Reshaping a minibinder against DnaJ, swap by swap

The starting design was a helical minibinder of 64 residues, and its modelled complex left open where it sat on its target, the molecular chaperone DnaJ from Rhodocyclales. All structures and effects described here were computed, and none was confirmed by experiment.

Target sequence: MSAQADTLERATCDECGDDFTRTAGEDWKRLCLPCWKASPAAKKSAPDRLAQLTAELAEARAEAARLRLRVLALELADAPPAIPPDMLRRLVRLCHPDRHGQSEAANQATAWLLAQRNRMENRE

Starting binder sequence: SEEEALEIIKFLLKNIFKYAKEEGKSPEEAFELLKEIFPDYSEASLRALWDFFRDEIEEYLKNN

Co-folded model of the target and the binder:
């Protein structure tokens, strides 16, 4: 009793009429390989649809990220965060304009950080 | 303003990641530091902020 490989059977292609082989029980295979490759089902435009859907998803993700950033910016402007004092000192050192060529971004960030330090030192 | 707050946040993120890279920390370790700095913000909001700026920050770190 040797191990049974899949039993092959002959079938007739519905398109061209040529004989082809398939595994027994695969009655759903009605086309030879060349005709299957040429069939409209094999040439479907799924890659184009996938690309379109991927672009739409990317656009939706970008809008969601933009809205989340707007929420975060409004939260920061409305209620300054409670930054732990040792972290605040580290941030002031890291962002100081002297380390960044007096850039406007460094000036703005440092001014904001110092304002938070002053609020914390004054104790509410 | 909203635009000014975003620029401040972006600059802070760049410096936090530069600091973490200099300390040999992984990006996830840098994110944990971000959560310690801003404990009042939800992790989901901080993750979204980080993911939004991640490519720009990584390019900055390559050049600096």
């Amino acid at each position: 009793m040797s191990a049974q490989a899949d039993t092959l059977e002959r079938a007739t292609c519905d398109e061209c009429g040529d004989d082809f082989t398939r595994t027994a029980g695969e009655d759903w295979k009605r086309l030879c390989l060349p005709c299957w490759k040429a069939s409209p089902a094999a040439k479907k435009s799924a890659p184009d649809r996938l690309a379109q859907l991927t672009a739409e998803l990317a656009e939706a993700r970008a809008e969601a990220a933009r809205l989340r950033l707007r929420v975060l910016a409004l939260e920061l402007a409305d209620a300054p965060p409670a930054i732990p004092p040792d972290m605040l000192r580290r941030l002031v050192r890291l962002c100081h304009p002297d380390r960044h060529g007096q850039s406007e971004a460094a000036n703005q960030a440092t001014a904001w950080l110092l304002a938070q330090r002053n609020r914390m030192e004054n104790r509410e | 303003s909203e635009e000014e707050a975003l620029e401040i946040i972006k600059f802070l993120l760049k410096n936090i990641f530069k600091y973490a890279k200099e300390e040999g920390k992984s990006p996830e370790e840098a994110f944990e530091l971000l959560k310690e700095i801003f404990p009042d913000y939800s992790e989901a909001s901080l993750r979204a902020l980080w993911d939004f700026f991640r490519d720009e920050i990584e390019e900055y770190l390559k050049n600096n």

Trial 1 made three swaps in the binder: F11->Y in the first helix, D40->E in a loop and A48->S in the third helix. With the starting placement uncertain, the old residues had no dependable contacts. The predicted effect was negative, and the starting design was kept. The variant also lacked a clear placement, so contacts could not explain the result, and no single swap could be blamed.

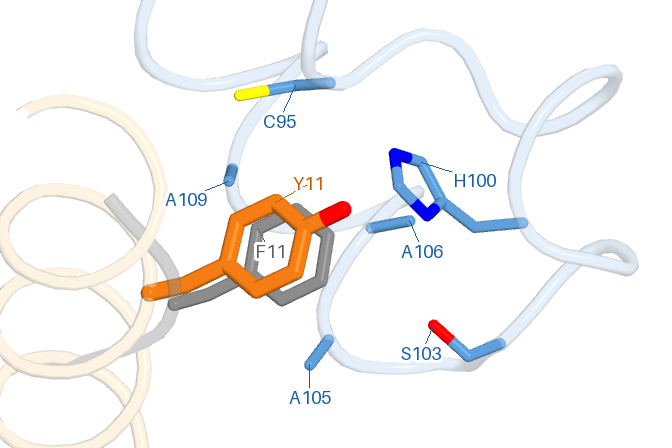
The binder swap F11->Y, with the old side chain in gray, the new one in orange and target residues including C95, H100 and A109 in blue. Throughout, dashed lines are the polar contacts of just the one model drawn; the description keeps to bonds found in a majority of the models.

Trial 2 tried N15->Y in the binder's first helix, where the asparagine likewise had no assignable partner. Exchanging its small amide for an aromatic ring gave a predicted loss and was not carried forward. The binder's position remained unsettled, leaving the cause unclear.

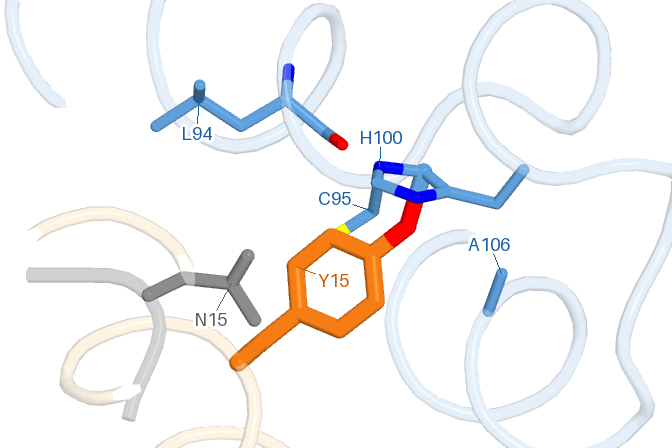
The binder swap N15->Y, shown with target L94, C95, H100 and A106.

Trial 3 made E2->P at the start of the first helix, replacing a glutamate whose contacts were also unknown. This was predicted to be helpful, and the variant became the best design so far. The binder now had a definite placement, with P2 against target A73 and L74. Proline is well tolerated at the beginning of a helix, and its nonpolar ring probably suited that hydrophobic patch better than a charged side chain.

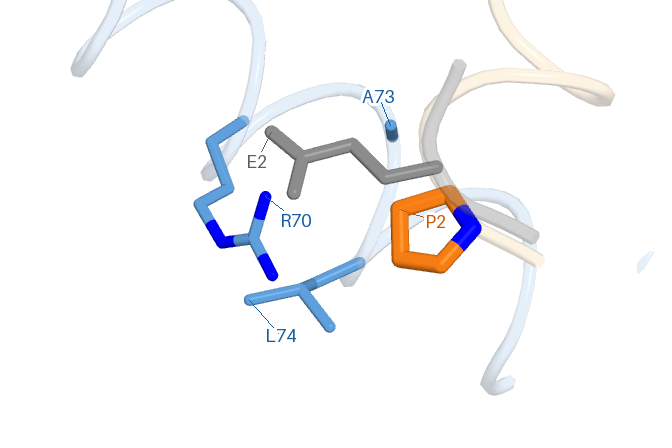
The binder swap E2->P, shown with target R70, A73 and L74.

Trial 4 introduced I37->T in the second helix, where the isoleucine lay against target M87 and L91. The result was a predicted gain, and T37 joined P2 in the best design so far. Threonine kept M87 but no longer reached L91, while binder Y19 picked up target R90. A smaller side chain may have let the neighboring surfaces settle together differently, although the local contacts alone did not explain the gain.

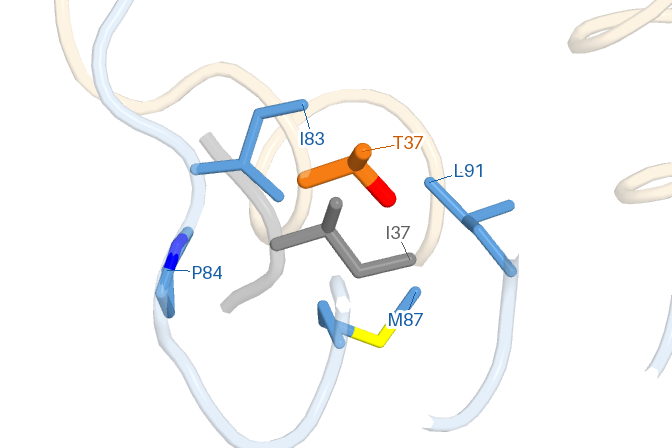
The binder swap I37->T, shown with target I83, P84, M87 and L91.

In trial 5, A48->R replaced an alanine of the third helix that touched target R68. Predicted binding was essentially unchanged, and the alanine stayed. The new arginine still lay against R68 but brought two positive charges close together. Any benefit from its longer side chain may have been offset by repulsion.

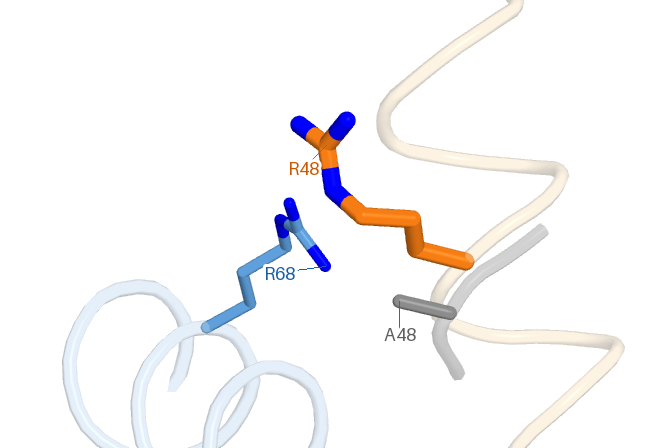
The binder swap A48->R, shown with target R68.

Trial 6 made Y60->K near the end of the third helix, where the tyrosine only grazed target H100. The swap was predicted to weaken binding and was dropped. Lysine found no lasting partner on the target. So light a contact hardly accounted for the loss, and the ring may also have supported the binder's own fold.

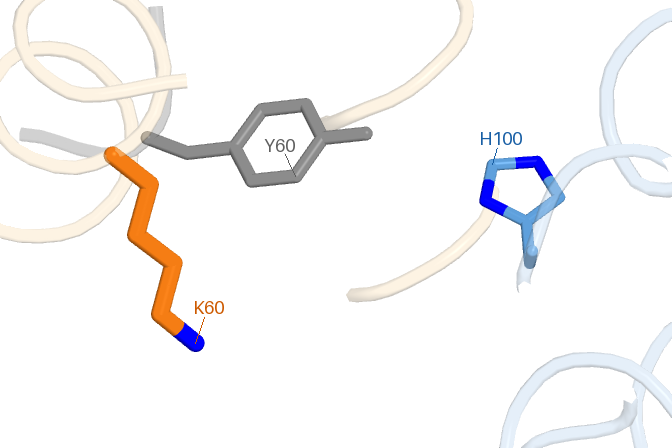
The binder swap Y60->K, shown with target H100.

Trial 7 tested L6->Q in the first helix, at a leucine resting on target L69 and A73. The predicted loss was large, and L6 was retained. Glutamine held L69 but not A73, and the surrounding contacts shifted. Binder P2 also left A73, A5 moved from target L76 to A73, I9 gained target L72 and A73, and F38 lost target I83. A polar amide probably fitted this hydrophobic face poorly enough to change how the helix sat.

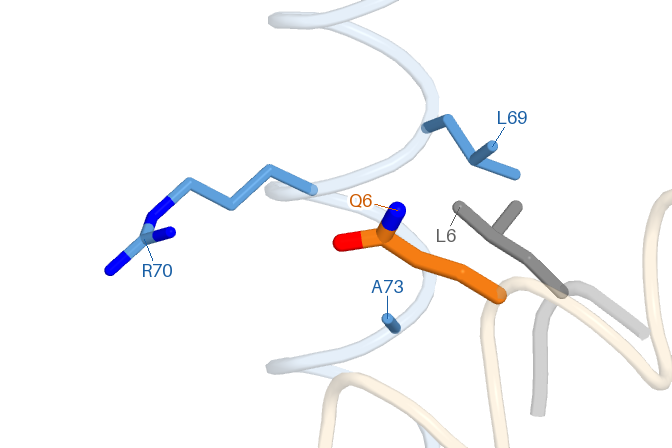
The binder swap L6->Q, shown with target L69, R70 and A73.

Trial 8 combined E4->R and A5->L in the first helix with F52->A in the third. Beforehand, binder E4 had no consistent partner, A5 touched target L76, and F52 touched target L69. The predicted effect was positive, and all three swaps entered the best design so far. R4 formed a hydrogen bond to target Q108, L5 reached target A77 and W112 as well as L76, and A52 still met L69. Leucine may have filled a hydrophobic space that alanine left open, but this trial could not divide the credit.

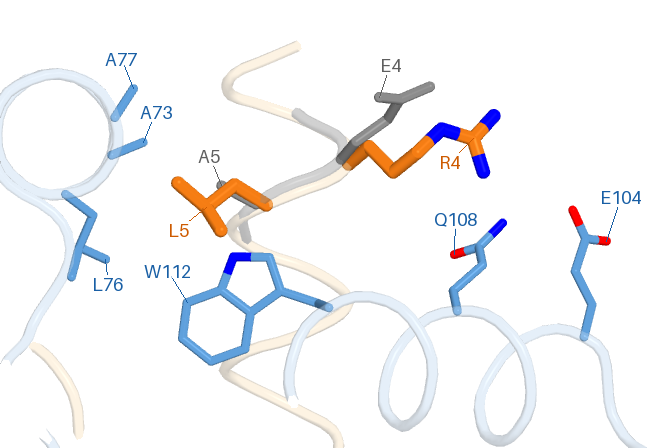
The binder swaps A5->L and E4->R, shown with target residues including L76, A77, Q108 and W112.

Trial 9 made F11->I. In the best design so far, this phenylalanine nestled among target C95, H100, A105, A106 and A109. The swap was predicted to be very harmful and was discarded. Isoleucine kept only A105 and A109, and binder I8 lost its hold on target Q108 and A109. A shorter, branched side chain apparently could not span the surface covered by the flat ring.

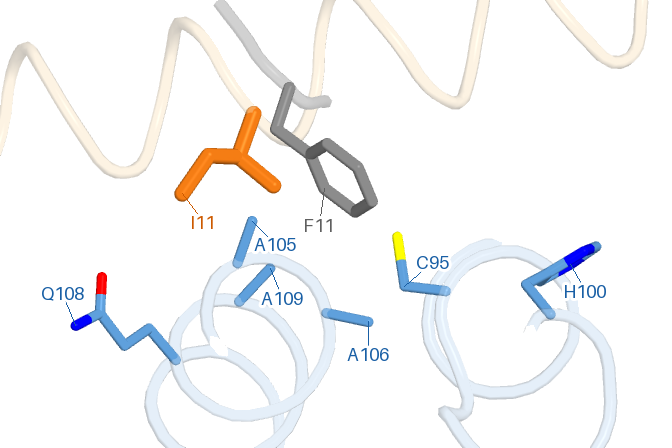
The binder swap F11->I, shown with target C95, H100, A105, A106, Q108 and A109.

Trial 10 replaced the same ring, lying between target C95, H100 and the nearby alanines, through F11->E. Binding was predicted to weaken, though less than with isoleucine, and F11 stayed. Glutamate also touched only A105 and A109, again suggesting that lost coverage mattered. The contacts did not reveal why a charged residue cost less than a hydrophobic one.

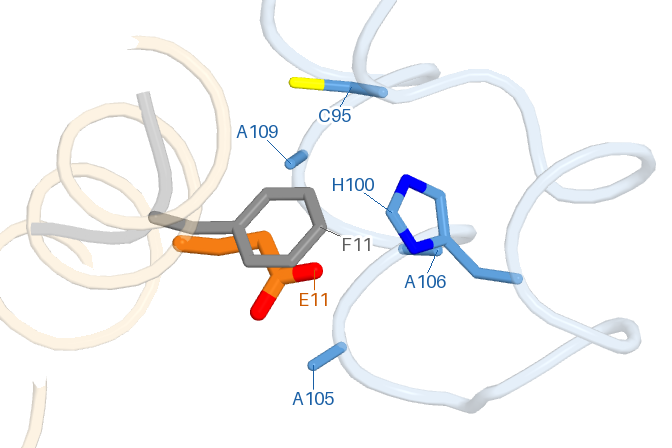
The binder swap F11->E, shown with target C95, H100, A105, A106 and A109.

Trial 11 reversed a charge with E3->R, at a binder glutamate that formed a salt bridge with target R70. The swap was predicted to be harmless but offered no advantage, so E3 remained. Arginine lost the bridge and made no stable contact in its place. The pairing probably contributed little, as is common when water competes for charged groups at the edge of an interface.

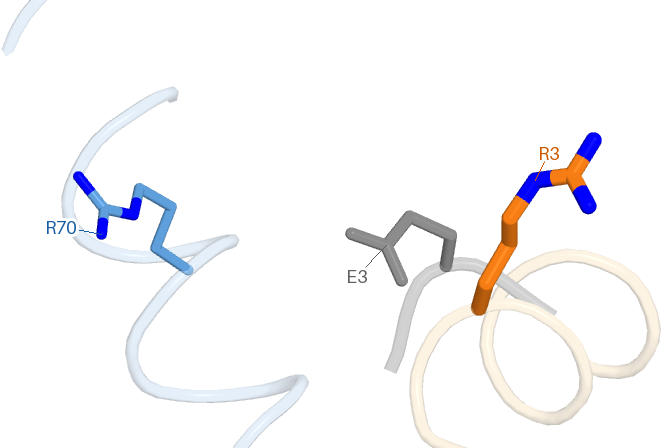
The binder swap E3->R, shown with target R70.

Trial 12 tried F11->L, again at the ring that covered target C95, H100, A105, A106 and A109. The predicted effect was strongly negative, and phenylalanine was kept. With leucine, the binder could no longer be placed reliably, so no new contacts could be read. Together with the isoleucine result, this suggested that the site needed the ring's size and shape as well as its hydrophobicity.

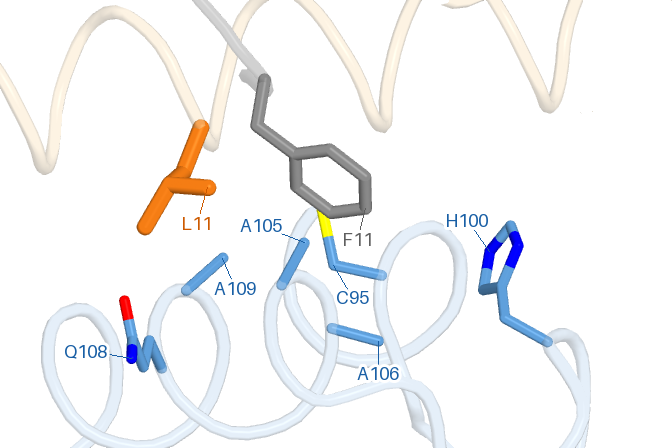
The binder swap F11->L, shown with target C95, H100, A105, A106, Q108 and A109.

In trial 13, R4->E restored the original glutamate in place of the arginine that hydrogen-bonded to target Q108. The predicted effect was neutral, and R4 stayed in the best design so far. Glutamate had no regular partner on the target, so the hydrogen bond appeared dispensable. The gain in trial 8 therefore probably came from A5->L, F52->A or the two together.

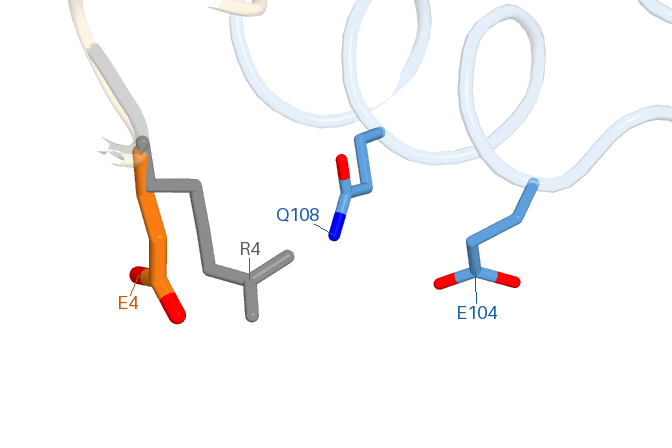
The binder swap R4->E, shown with target E104 and Q108.

Trial 14 made Y60->Q at the tyrosine that brushed target H100. A predicted loss followed, and the swap was set aside. Glutamine made no persistent target contact, although binder P2 gained one with target L74. Both a charged and a neutral flexible replacement had now fared worse, suggesting a role for the ring that its faint contact did not capture.

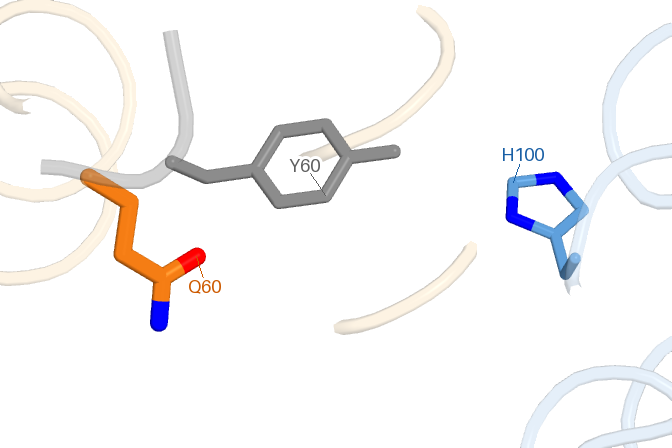
The binder swap Y60->Q, shown with target H100.

Trial 15 shortened a side chain in the first helix with I9->V, where isoleucine leaned on target L76. There was no appreciable predicted gain or loss, and I9 was retained. Valine only skimmed L76. The position seemed able to spare a carbon while remaining branched and hydrophobic, perhaps because binder L5 also covered that target leucine.

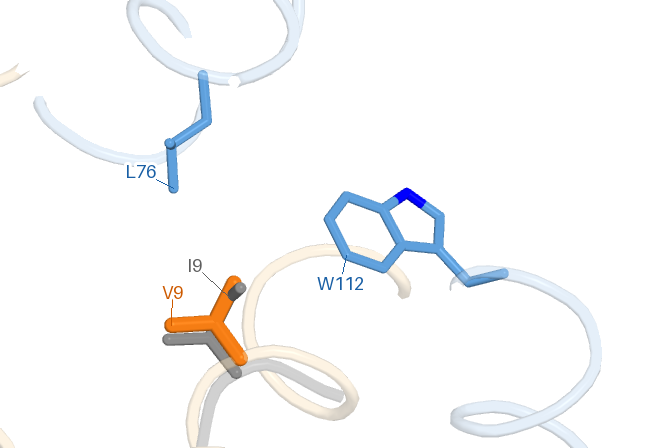
The binder swap I9->V, shown with target L76 and W112.

Trial 16 introduced L49->Y in the third helix, replacing a leucine that sat against target L72. This was predicted to be harmful, so L49 stayed. Tyrosine kept L72, reached target R68 and hydrogen-bonded to target E75. Elsewhere, binder P2 gained target L74 and binder F38 traded target I83 for L76, while binder Y19 and Y41 lost target R90 and P81, respectively. The bulkier ring may have shifted the binder, gaining local contacts at the expense of more useful ones farther away.

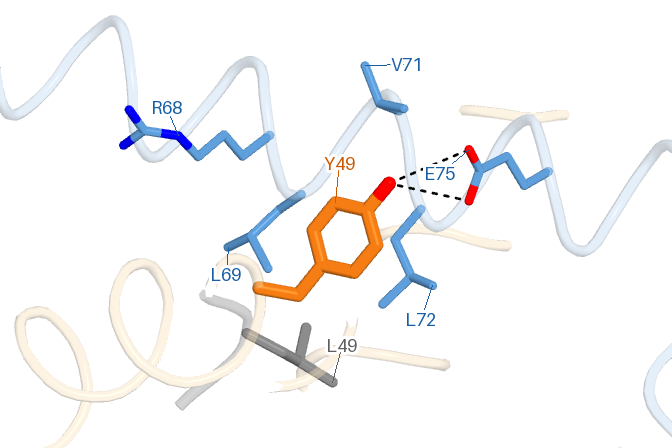
The binder swap L49->Y, shown with target residues including R68, L72 and E75.

Trial 17 made Y41->R in the loop between the second and third helices, where tyrosine touched target L76 and P81. The swap was predicted to strengthen binding and was kept. Arginine exchanged those contacts for a hydrogen bond to the backbone of target A79. Binder D40 now lay against target P81 and A82 and hydrogen-bonded to the A82 backbone, while binder A52 lost target L69. Loops often leave backbone groups free to pair, and the long, flexible arginine may have helped the two loops meet in this way.

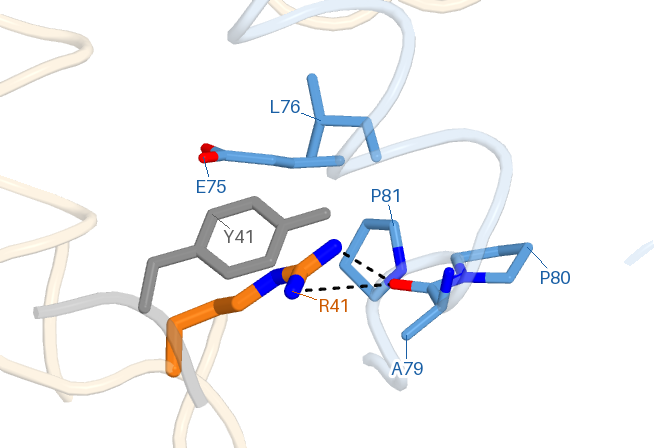
The binder swap Y41->R, shown with target E75, L76, A79, P80 and P81.

The best design overall came from trial 17 and carried E2->P, E4->R, A5->L, I37->T, Y41->R and F52->A. It showed a large predicted gain over the start, and its interface was modelled with confidence.

Final binder sequence: SPERLLEIIKFLLKNIFKYAKEEGKSPEEAFELLKETFPDRSEASLRALWDAFRDEIEEYLKNN

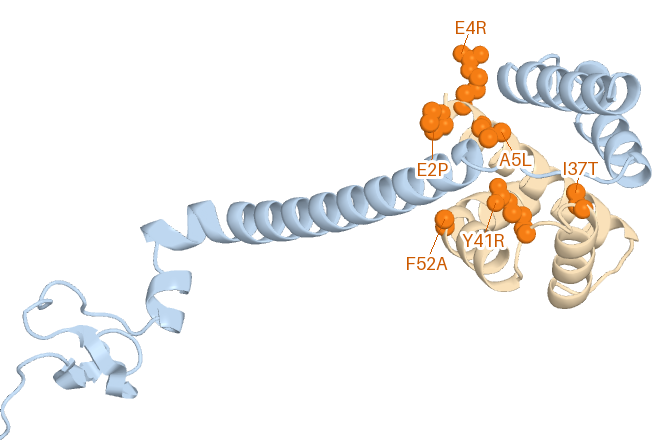
The whole final complex, with the target in pale blue, the binder in pale orange and the side chains that differ from the start as orange spheres.

The predictions favored a binder whose first helix presented a largely hydrophobic face to this target. Binder P2, L5, L6 and I9 covered the nonpolar side of the target helix from L69 to A77, while L5, I8 and L12 gathered around target W112. Binder F11 lay among target C95, H100 and the adjacent alanines, and N15 hydrogen-bonded to H100. Binder I16, Y19, L33 and T37 extended the interface along the target helix from M87 to L94, and binder L49 and F53 met target L72 and L69. Several of these positions were never swapped, so their importance rested on modelled contacts alone.

Among the tested binder positions, the clearest preferences were phenylalanine at 11 and leucine at 6. The predictions also favored proline at 2, threonine at 37, tyrosine at 60, and an arginine at 41 able to reach the target's loop backbone. Leucine at 5 and alanine at 52 were supported only in combination. The changes to avoid were an aliphatic or acidic replacement at 11, a polar amide at 6, a bulky tyrosine at 49 and a flexible polar residue at 60. Charge changes at 3, 4 and 48 made little predicted difference, suggesting that this target rewarded close hydrophobic fit and backbone hydrogen bonds more than charge pairing.